Changing a minibinder for a HicB family protein

The target is a HicB family protein, or possibly one domain of it. Its binding site combines hydrophobic patches on strands and a loop with exposed backbone, charged loop residues and the side of a helix.

Target sequence: MNTMTCKGYAARIEYSDEDGLFVGHIAGIRDVVGFHGETVKELRSAFAEALDDYLETCARLNRPAQKPYSGKLSLRLTPELHASVAVKAQLANQSINQWVSEVLSREAHA

The binder is a helical miniprotein of 90 residues, starting as: HNIARDIENFIKAVEALGDIRYIAETERIARLLERIKAATSPAEARKLVLAAKIAVKIFVEFLEKDPRYAAEAEQGKELARLAKEYIENN

Here is the predicted structure of the unmutated complex.
């Protein structure tokens, strides 16, 4: 919900009441990249600097920077599997997207 | 306790995991550590330790999602607590 963008990357922003500032990290990539700031302007600058530093570090290490993932996924399924998924979702009282998302989340976090 | 030593131990623990997802952020924390060691005033040290605390808390969010790294996540949580104490007492 609380996102900020820079050079095609998105960051998730949260307020830290304990620290009295905003905390962010780059979303949609597996690498950990964080930043913080006390004001919106400071936070935008910190995001840009963290992203530039991340890209520079990847280049220095001869490692491709990760591209942000949109969260959209298109699948090609056999008709039989598609029907089975639809039945499973219906029995669980979920949409196909909900059911598949939960299965994928479970398997990706295992 | 020496906050710089605690930060260094955390960096080493995460590096030992050998997980490429953490390399960039551990390098950023390591640079903060060198600045903390070089700080010449209490105000400068507090500001740098705060930055390290925030970075560690973000790191913990990722580490705790992986059961293999639960120990490192707990170490990071304890480090964040110690950093808070450092800031409050200095």
């Amino acid at each position: 919900m609380n996102t900020m963008t820079c050079k095609g990357y998105a960051a998730r922003i949260e307020y830290s009441d304990e620290d009295g500032l905003f905390v962010g990290h780059i979303a949609g990539i597996r690498d950990v990249v964080g930043f913080h700031g006390e004001t919106v302007k400071e936070l935008r600058s910190a995001f840009a600097e963290a992203l530039d530093d991340y890209l520079e570090t990847c280049a220095r290490l001869n490692r491709p920077a990760q591209k942000p993932y949109s969260g959209k996924l298109s699948l090609r399924l056999t008709p039989e599997l598609h029907a089975s998924v639809a039945v499973k979702a219906q029995l669980a009282n979920q949409s196909i997207n909900q059911w598949v998302s939960e299965v994928l989340s479970r398997e990706a976090h295992a | 306790h020496n906050i710089a030593r605690d930060i260094e131990n955390f960096i080493k623990a995460v590096e030992a995991l050998g997980d490429i997802r953490y390399i960039a952020e551990t390098e950023r924390i390591a640079r903060l550590l060198e600045r903390i060691k070089a700080a010449t005033s209490p105000a400068e040290a507090r500001k740098l330790v705060l930055a390290a605390k925030i970075a560690v808390k973000i790191f913990v969010e990722f580490l705790e999602k992986d059961p293999r790294y639960a120990a490192e996540a707990e170490q990071g949580k304890e480090l964040a607590r110690l950093a808070k104490e450092y800031i409050e007492n200095n």

The binder's second helix lies along target Val32 to Gly34 and forms salt bridges with target Asp53 and Arg60. Its third helix sets Ile54, Ile58 and Phe62 against the target's strands, while binder Lys53 and Lys57 pair with target Glu18 and Asp19.

All structures and binding effects here come from computation, not experiment. Each mutant is made from, and compared with, the working design: the best binder so far, initially the starting sequence.

Is the mutant with glutamate 27 to aspartate and isoleucine 54 to tyrosine going to bind the target worse?

Prediction: Yes, worse. On the second helix, Asp27 keeps the salt bridge to target Arg60. Tyr54 still covers target Leu21, Val23 and His36 and adds a hydrogen bond to target Asp19, but salt bridges to target Glu18 and Asp53 are lost elsewhere. The larger ring may disturb how the binder sits.

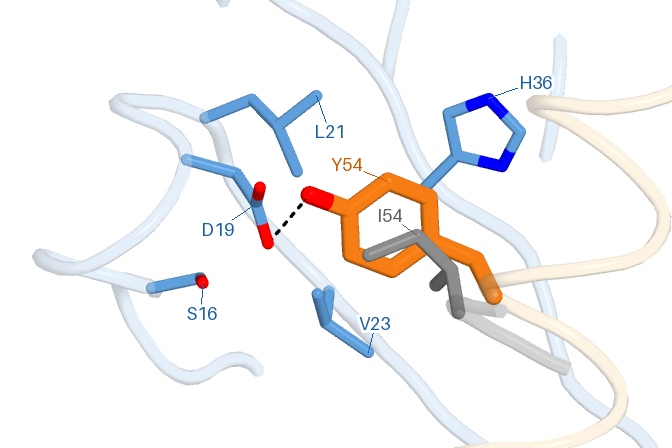
Isoleucine 54 to tyrosine, with the old side chain gray, the new one orange, and target residues including Asp19, Leu21 and His36 blue. These views use one predicted model apiece and draw its polar contacts as dashes; some don't hold up in repeat predictions, and the text doesn't count them.

What's the binding verdict on leucine 50 to methionine with isoleucine 54 to lysine?

Prediction: Unfavorable, with far weaker binding. On the third helix, Leu50 only grazes target Asp19 and Leu21, while Ile54 rests against both. The mutant has no reliable bound arrangement, so its contacts cannot be read. Placing a charge on a hydrophobic patch is one plausible cost.

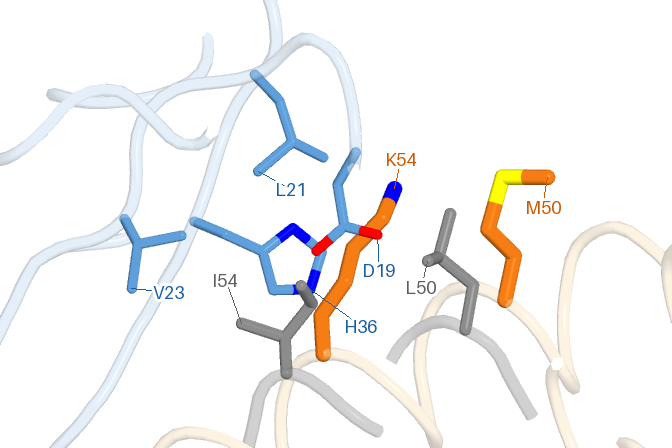
Isoleucine 54 to lysine and leucine 50 to methionine, with target Asp19, Leu21, Val23 and His36.

Is glutamate 27 to aspartate with isoleucine 54 to lysine a gain-of-affinity combination?

Prediction: No, it reduces affinity. Asp27 again holds target Arg60. Lys54 hydrogen bonds to target His36 but gives up isoleucine's contacts with target Asp19 and Val23. Poorer hydrophobic coverage may be responsible, though neither change is tested alone.

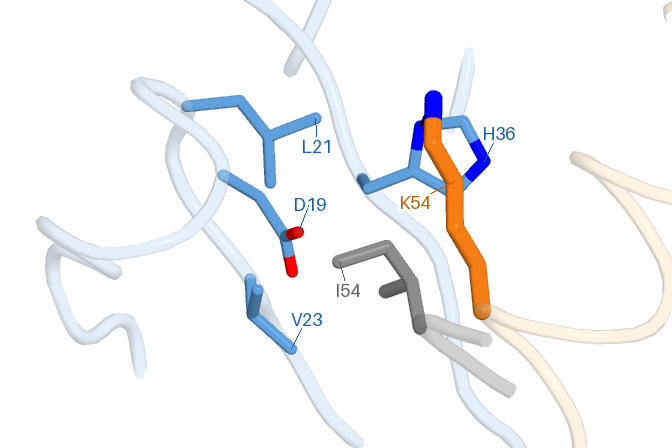
Isoleucine 54 to lysine, beside target Asp19, Leu21, Val23 and His36.

How does binding shift, if at all, with glutamate 25 to phenylalanine, arginine 28 to lysine and arginine 31 to methionine?

Prediction: It hardly shifts. The second helix loses Glu25's hydrogen bond to the backbone of target Gly34 and the arginines' salt bridges to target Asp53, and the replacements make little contact. These polar links appear dispensable, perhaps because water competes for them.

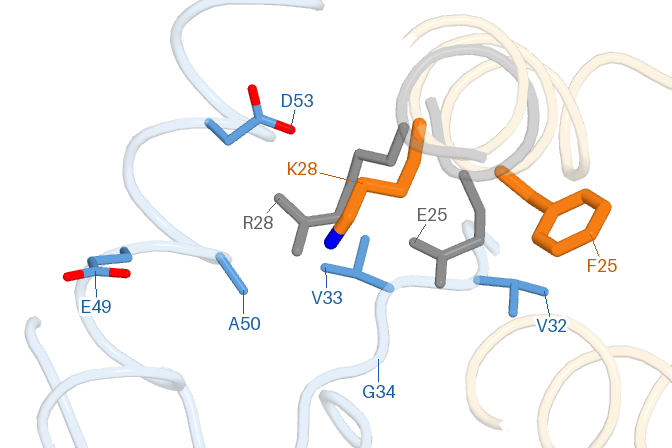
Arginine 28 to lysine and glutamate 25 to phenylalanine, near target Val32, Gly34 and Asp53.

Do isoleucine 20 to glutamate and lysine 57 to arginine make this a weaker binder?

Prediction: Not weaker, just about equivalent. On the second helix, position 20 loses its backbone hydrogen bond to target Arg63. Arg57, though still positive, drops the salt bridges to target Glu18 and Asp19. The contacts do not explain why this costs so little.

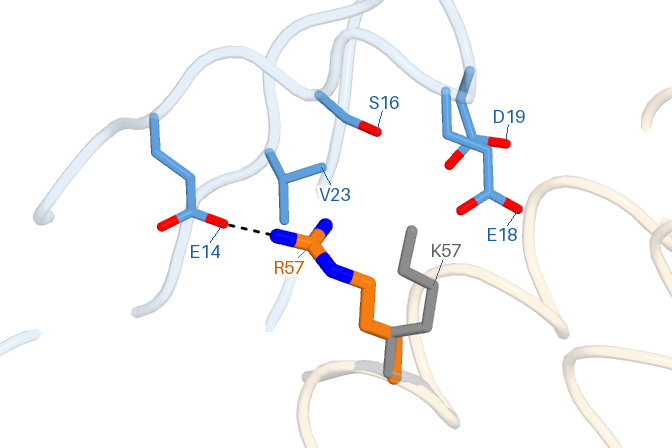
Lysine 57 to arginine, near target Ser16, Glu18, Asp19 and Val23.

Is the mutant with tyrosine 22 to tryptophan and glutamate 25 to threonine going to bind worse?

Prediction: No, about equally. Either aromatic ring at position 22, on the second helix, leans against target Val32. Thr25 hydrogen bonds to the backbone of target Val32 instead of Gly34, which may be an even trade.

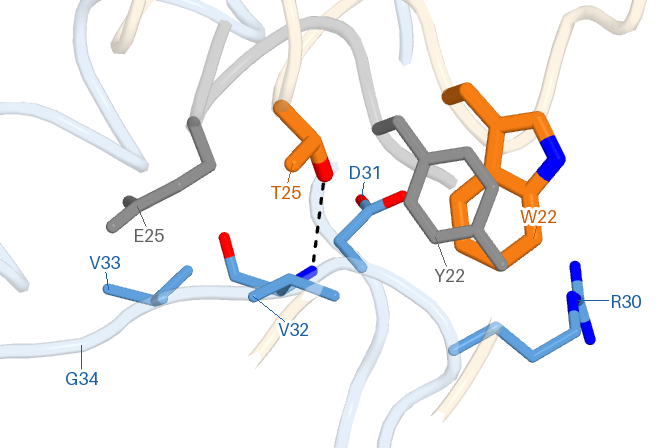
Glutamate 25 to threonine and tyrosine 22 to tryptophan, along target Arg30 to Gly34.

What's the binding verdict on glutamate 25 to serine alone?

Prediction: Indifferent, with no real change. Like threonine, serine has a hydroxyl group and bonds to the backbone of target Val32. Glutamate's charge and its reach across target Val33 to Gly34 seem unnecessary.

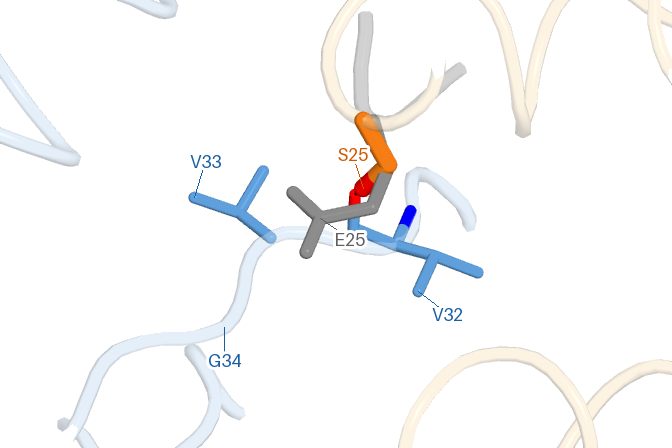
Glutamate 25 to serine, beside target Val32, Val33 and Gly34.

Does leucine 50 to arginine with isoleucine 54 to tyrosine bring a gain in affinity?

Prediction: No, affinity falls. Arg50 finds no lasting partner, and both Tyr54 and binder Ile58 lose touch with target Val23. The bridge from binder Lys53 to target Glu18 also goes. Tyrosine now fares poorly with different companions, suggesting it is too bulky here.

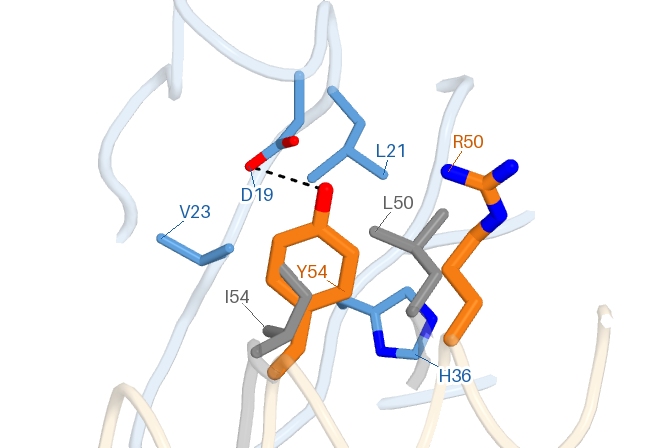
Isoleucine 54 to tyrosine and leucine 50 to arginine, with target Asp19, Leu21, Val23 and His36.

Which way, if any, does binding move with isoleucine 20 to tryptophan, phenylalanine 62 to threonine and lysine 84 to isoleucine?

Prediction: It shifts downward. Trp20 lies against target Arg63 without the former backbone hydrogen bond. Thr62 keeps target Val32 but loses target His25, which the phenylalanine ring reaches. Either loss could matter. Position 84, on the fourth helix, only brushes target Glu18 before and after.

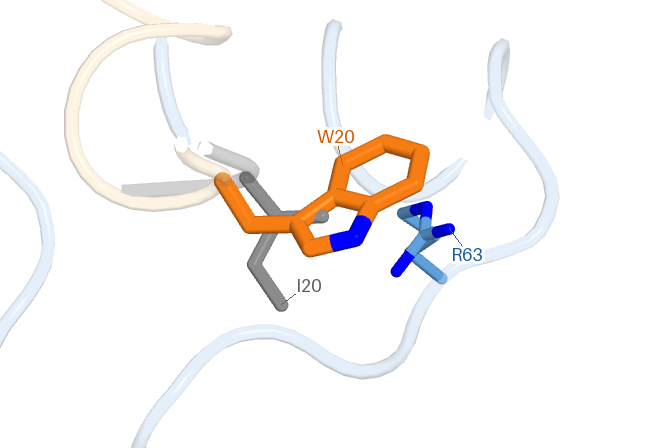
Isoleucine 20 to tryptophan, beside target Arg63.

Do arginine 21 to methionine and glutamate 25 to aspartate make this a weaker binder?

Prediction: Yes, a weaker binder. On the second helix, Met21 still touches target Arg30, but its backbone no longer bonds to that of target Val32. The shorter Asp25 loses target Val33 and the bond to target Gly34. Releasing both links to this stretch of backbone may explain the decline.

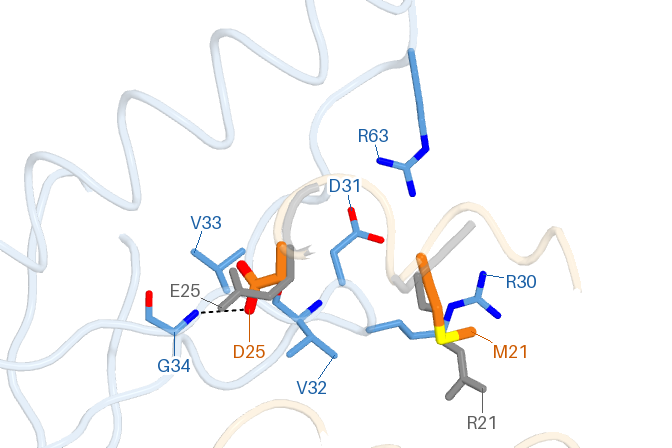
Arginine 21 to methionine and glutamate 25 to aspartate, near target Arg30, Val32 and Gly34.

Is the mutant with arginine 28 to lysine and isoleucine 58 to leucine going to bind worse?

Prediction: No, better. Position 28 leaves target Ala50 and Asp53 to hydrogen bond with the backbone of target Gly34. Position 58 moves from target Val23 and Gly34 to target His25 and Val32, where leucine's different branching may fit well. Neither change can take sole credit, and both enter the working design.

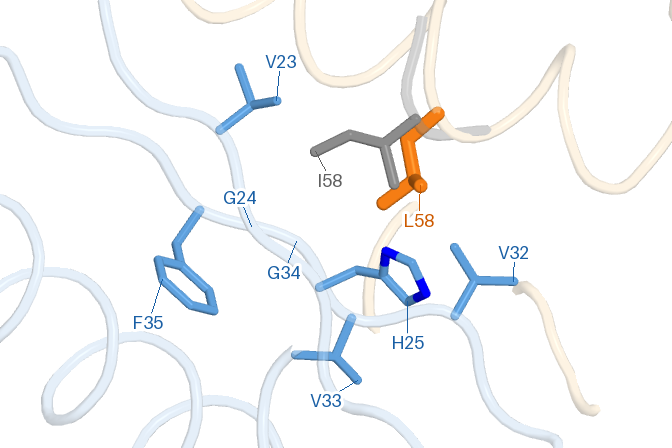
Isoleucine 58 to leucine, among target Val23, His25, Val32 and Gly34.

What's the binding verdict on histidine 1 to serine, isoleucine 20 to proline and alanine 24 to asparagine?

Prediction: Favorable, with stronger binding. On the second helix, Asn24 keeps target Tyr54 and exchanges target Thr57 for Val33. Pro20 only skims target Asp31 and Arg63, as isoleucine does, but its rigid ring might steady the start of the helix. Position 1, in a loop, has no stable target contact either way. All three changes carry forward.

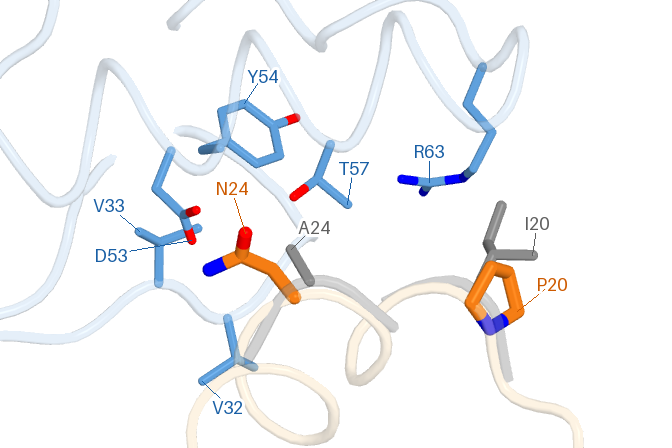
Alanine 24 to asparagine and isoleucine 20 to proline, near target Val33, Tyr54, Thr57 and Arg63.

Do arginine 21 to glutamate, lysine 28 to asparagine and isoleucine 54 to leucine raise affinity?

Prediction: No, they reduce it greatly. Glu21 gains a salt bridge to target Arg30, and Leu54 retains target Leu21 and His36, but Asn28 loses the bond to target Gly34. Asparagine may be too short, or leucine the less suitable shape. The contacts alone do not explain so large a drop.

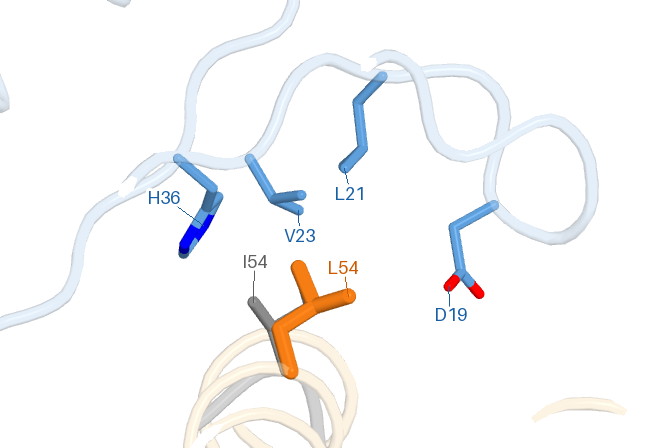
Isoleucine 54 to leucine, beside target Asp19, Leu21, Val23 and His36.

How does binding shift, if at all, with arginine 21 to glutamine?

Prediction: It stays about level. Gln21 preserves the backbone pairing with target Val32 and adds a hydrogen bond to the backbone of target Arg30. A positive charge seems optional here, and the working design keeps arginine.

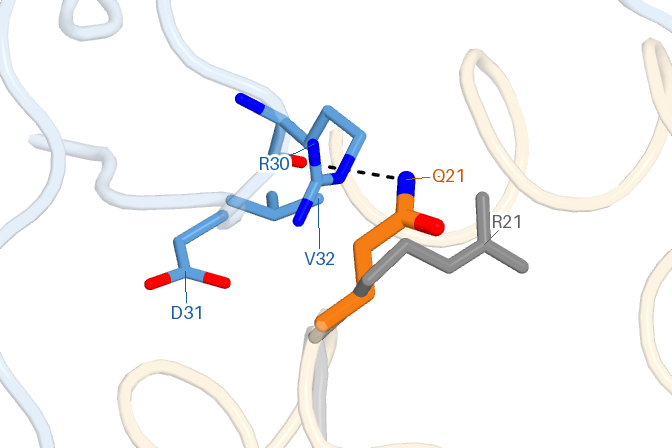
Arginine 21 to glutamine, beside target Arg30, Asp31 and Val32.

Does phenylalanine 59 to valine make this a weaker binder?

Prediction: Not weaker; stronger, in fact. Neither side chain at this third-helix position makes lasting contact with the target. Elsewhere, binder Arg21 now meets target Asp31, and binder Lys84 meets target Glu18. The effect is probably indirect, perhaps through how the binder's helices settle together. Val59 joins the working design.

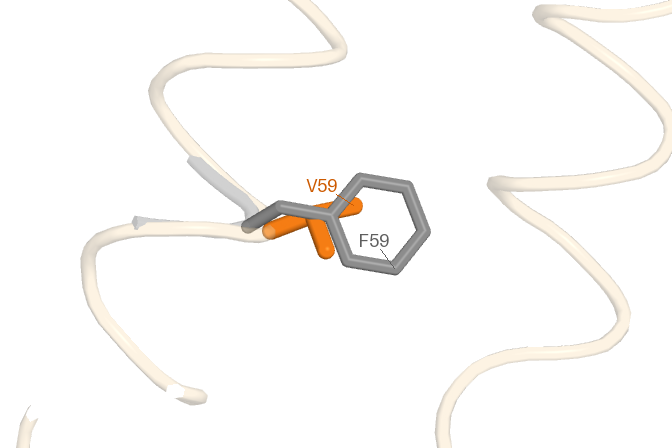
Phenylalanine 59 to valine, with no target residue near enough to draw.

Is the mutant with glutamate 25 to methionine, threonine 40 to serine and leucine 58 to threonine going to bind worse?

Prediction: No, about equally. Met25 lies along target Val32 to Gly34 without glutamate's hydrogen bond, while Thr58 only grazes target His25 and Val32. Loop position 40 has no regular target partner either way. Methionine's nonpolar contact might offset the looser fit at 58.

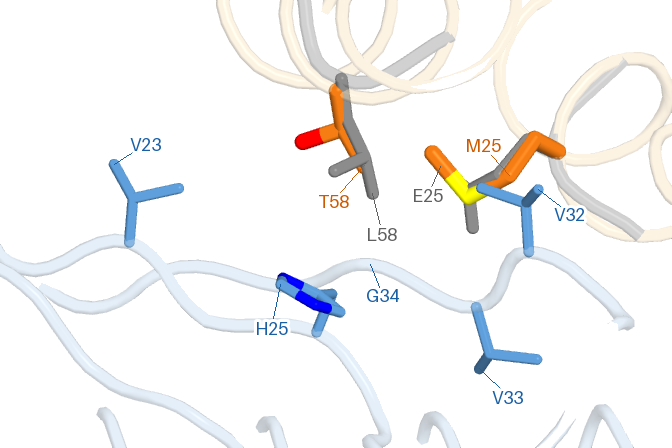
Glutamate 25 to methionine and leucine 58 to threonine, near target His25, Val32, Val33 and Gly34.

What's the binding verdict on arginine 21 to lysine, glutamate 27 to glutamine and isoleucine 54 to valine?

Prediction: Indifferent, with little change. Lys21 keeps the backbone pairing with target Val32, and Gln27 replaces the salt bridge to target Arg60 with a hydrogen bond. Val54 holds target Leu21 and His36 and adds Val23. Valine branches close to the backbone, as isoleucine does, which may be why it is tolerated.

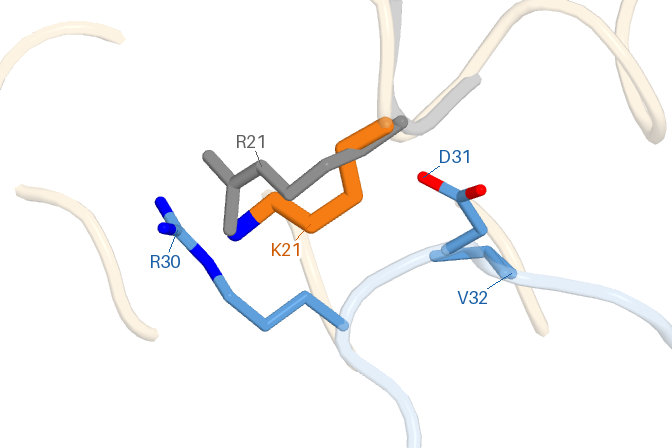
Arginine 21 to lysine, beside target Arg30, Asp31 and Val32.

The best design overall carries Ser1, Pro20, Asn24, Lys28, Leu58 and Val59. It is predicted to bind far better than the start, with a confidently modelled interface.

Final sequence: SNIARDIENFIKAVEALGDPRYINETEKIARLLERIKAATSPAEARKLVLAAKIAVKLVVEFLEKDPRYAAEAEQGKELARLAKEYIENN

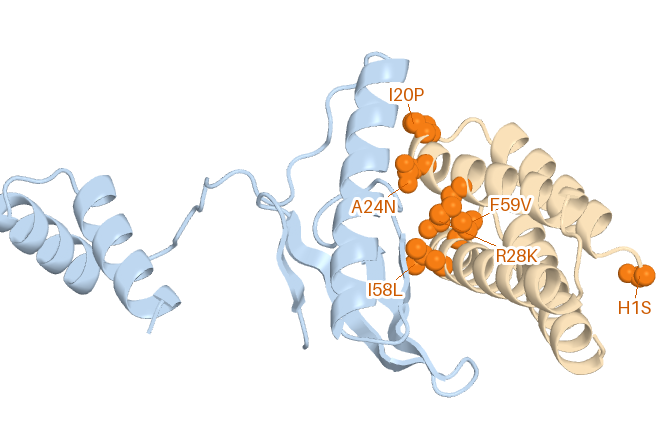
The whole final complex, with the target pale blue, the binder pale orange and side chains that differ from the start as orange spheres.

For this target, the predictions favor hydrophobic coverage of the strands. That means compact isoleucine or valine at binder position 54 against target Leu21 and His36, with binder Leu58 and Phe62 over target His25 and Val32, although threonine at 58 is tolerated in one combination. Away from direct contact, valine is preferred to phenylalanine at binder position 59, the only gain traced to a single change.

They also favor hydrogen bonds to the target's exposed backbone. Binder position 21 pairs with target Val32 and accepts arginine, lysine or glutamine, while the long binder Lys28 reaches target Gly34. Nearby, binder Pro20 and Asn24 are favored as part of a group, position 22 takes tyrosine or tryptophan, and position 25 accepts varied side chains. Complementary charges meet target Glu18, Asp19, Asp53 and Arg60, though several of these bridges appear expendable.

The changes to avoid are known only from combinations with weaker predicted binding. The evidence is most consistent against tyrosine or lysine at binder position 54. Caution also applies to leucine there, to shrinking binder Phe62 or Lys28, and to giving up the backbone links at binder positions 21 and 25 together.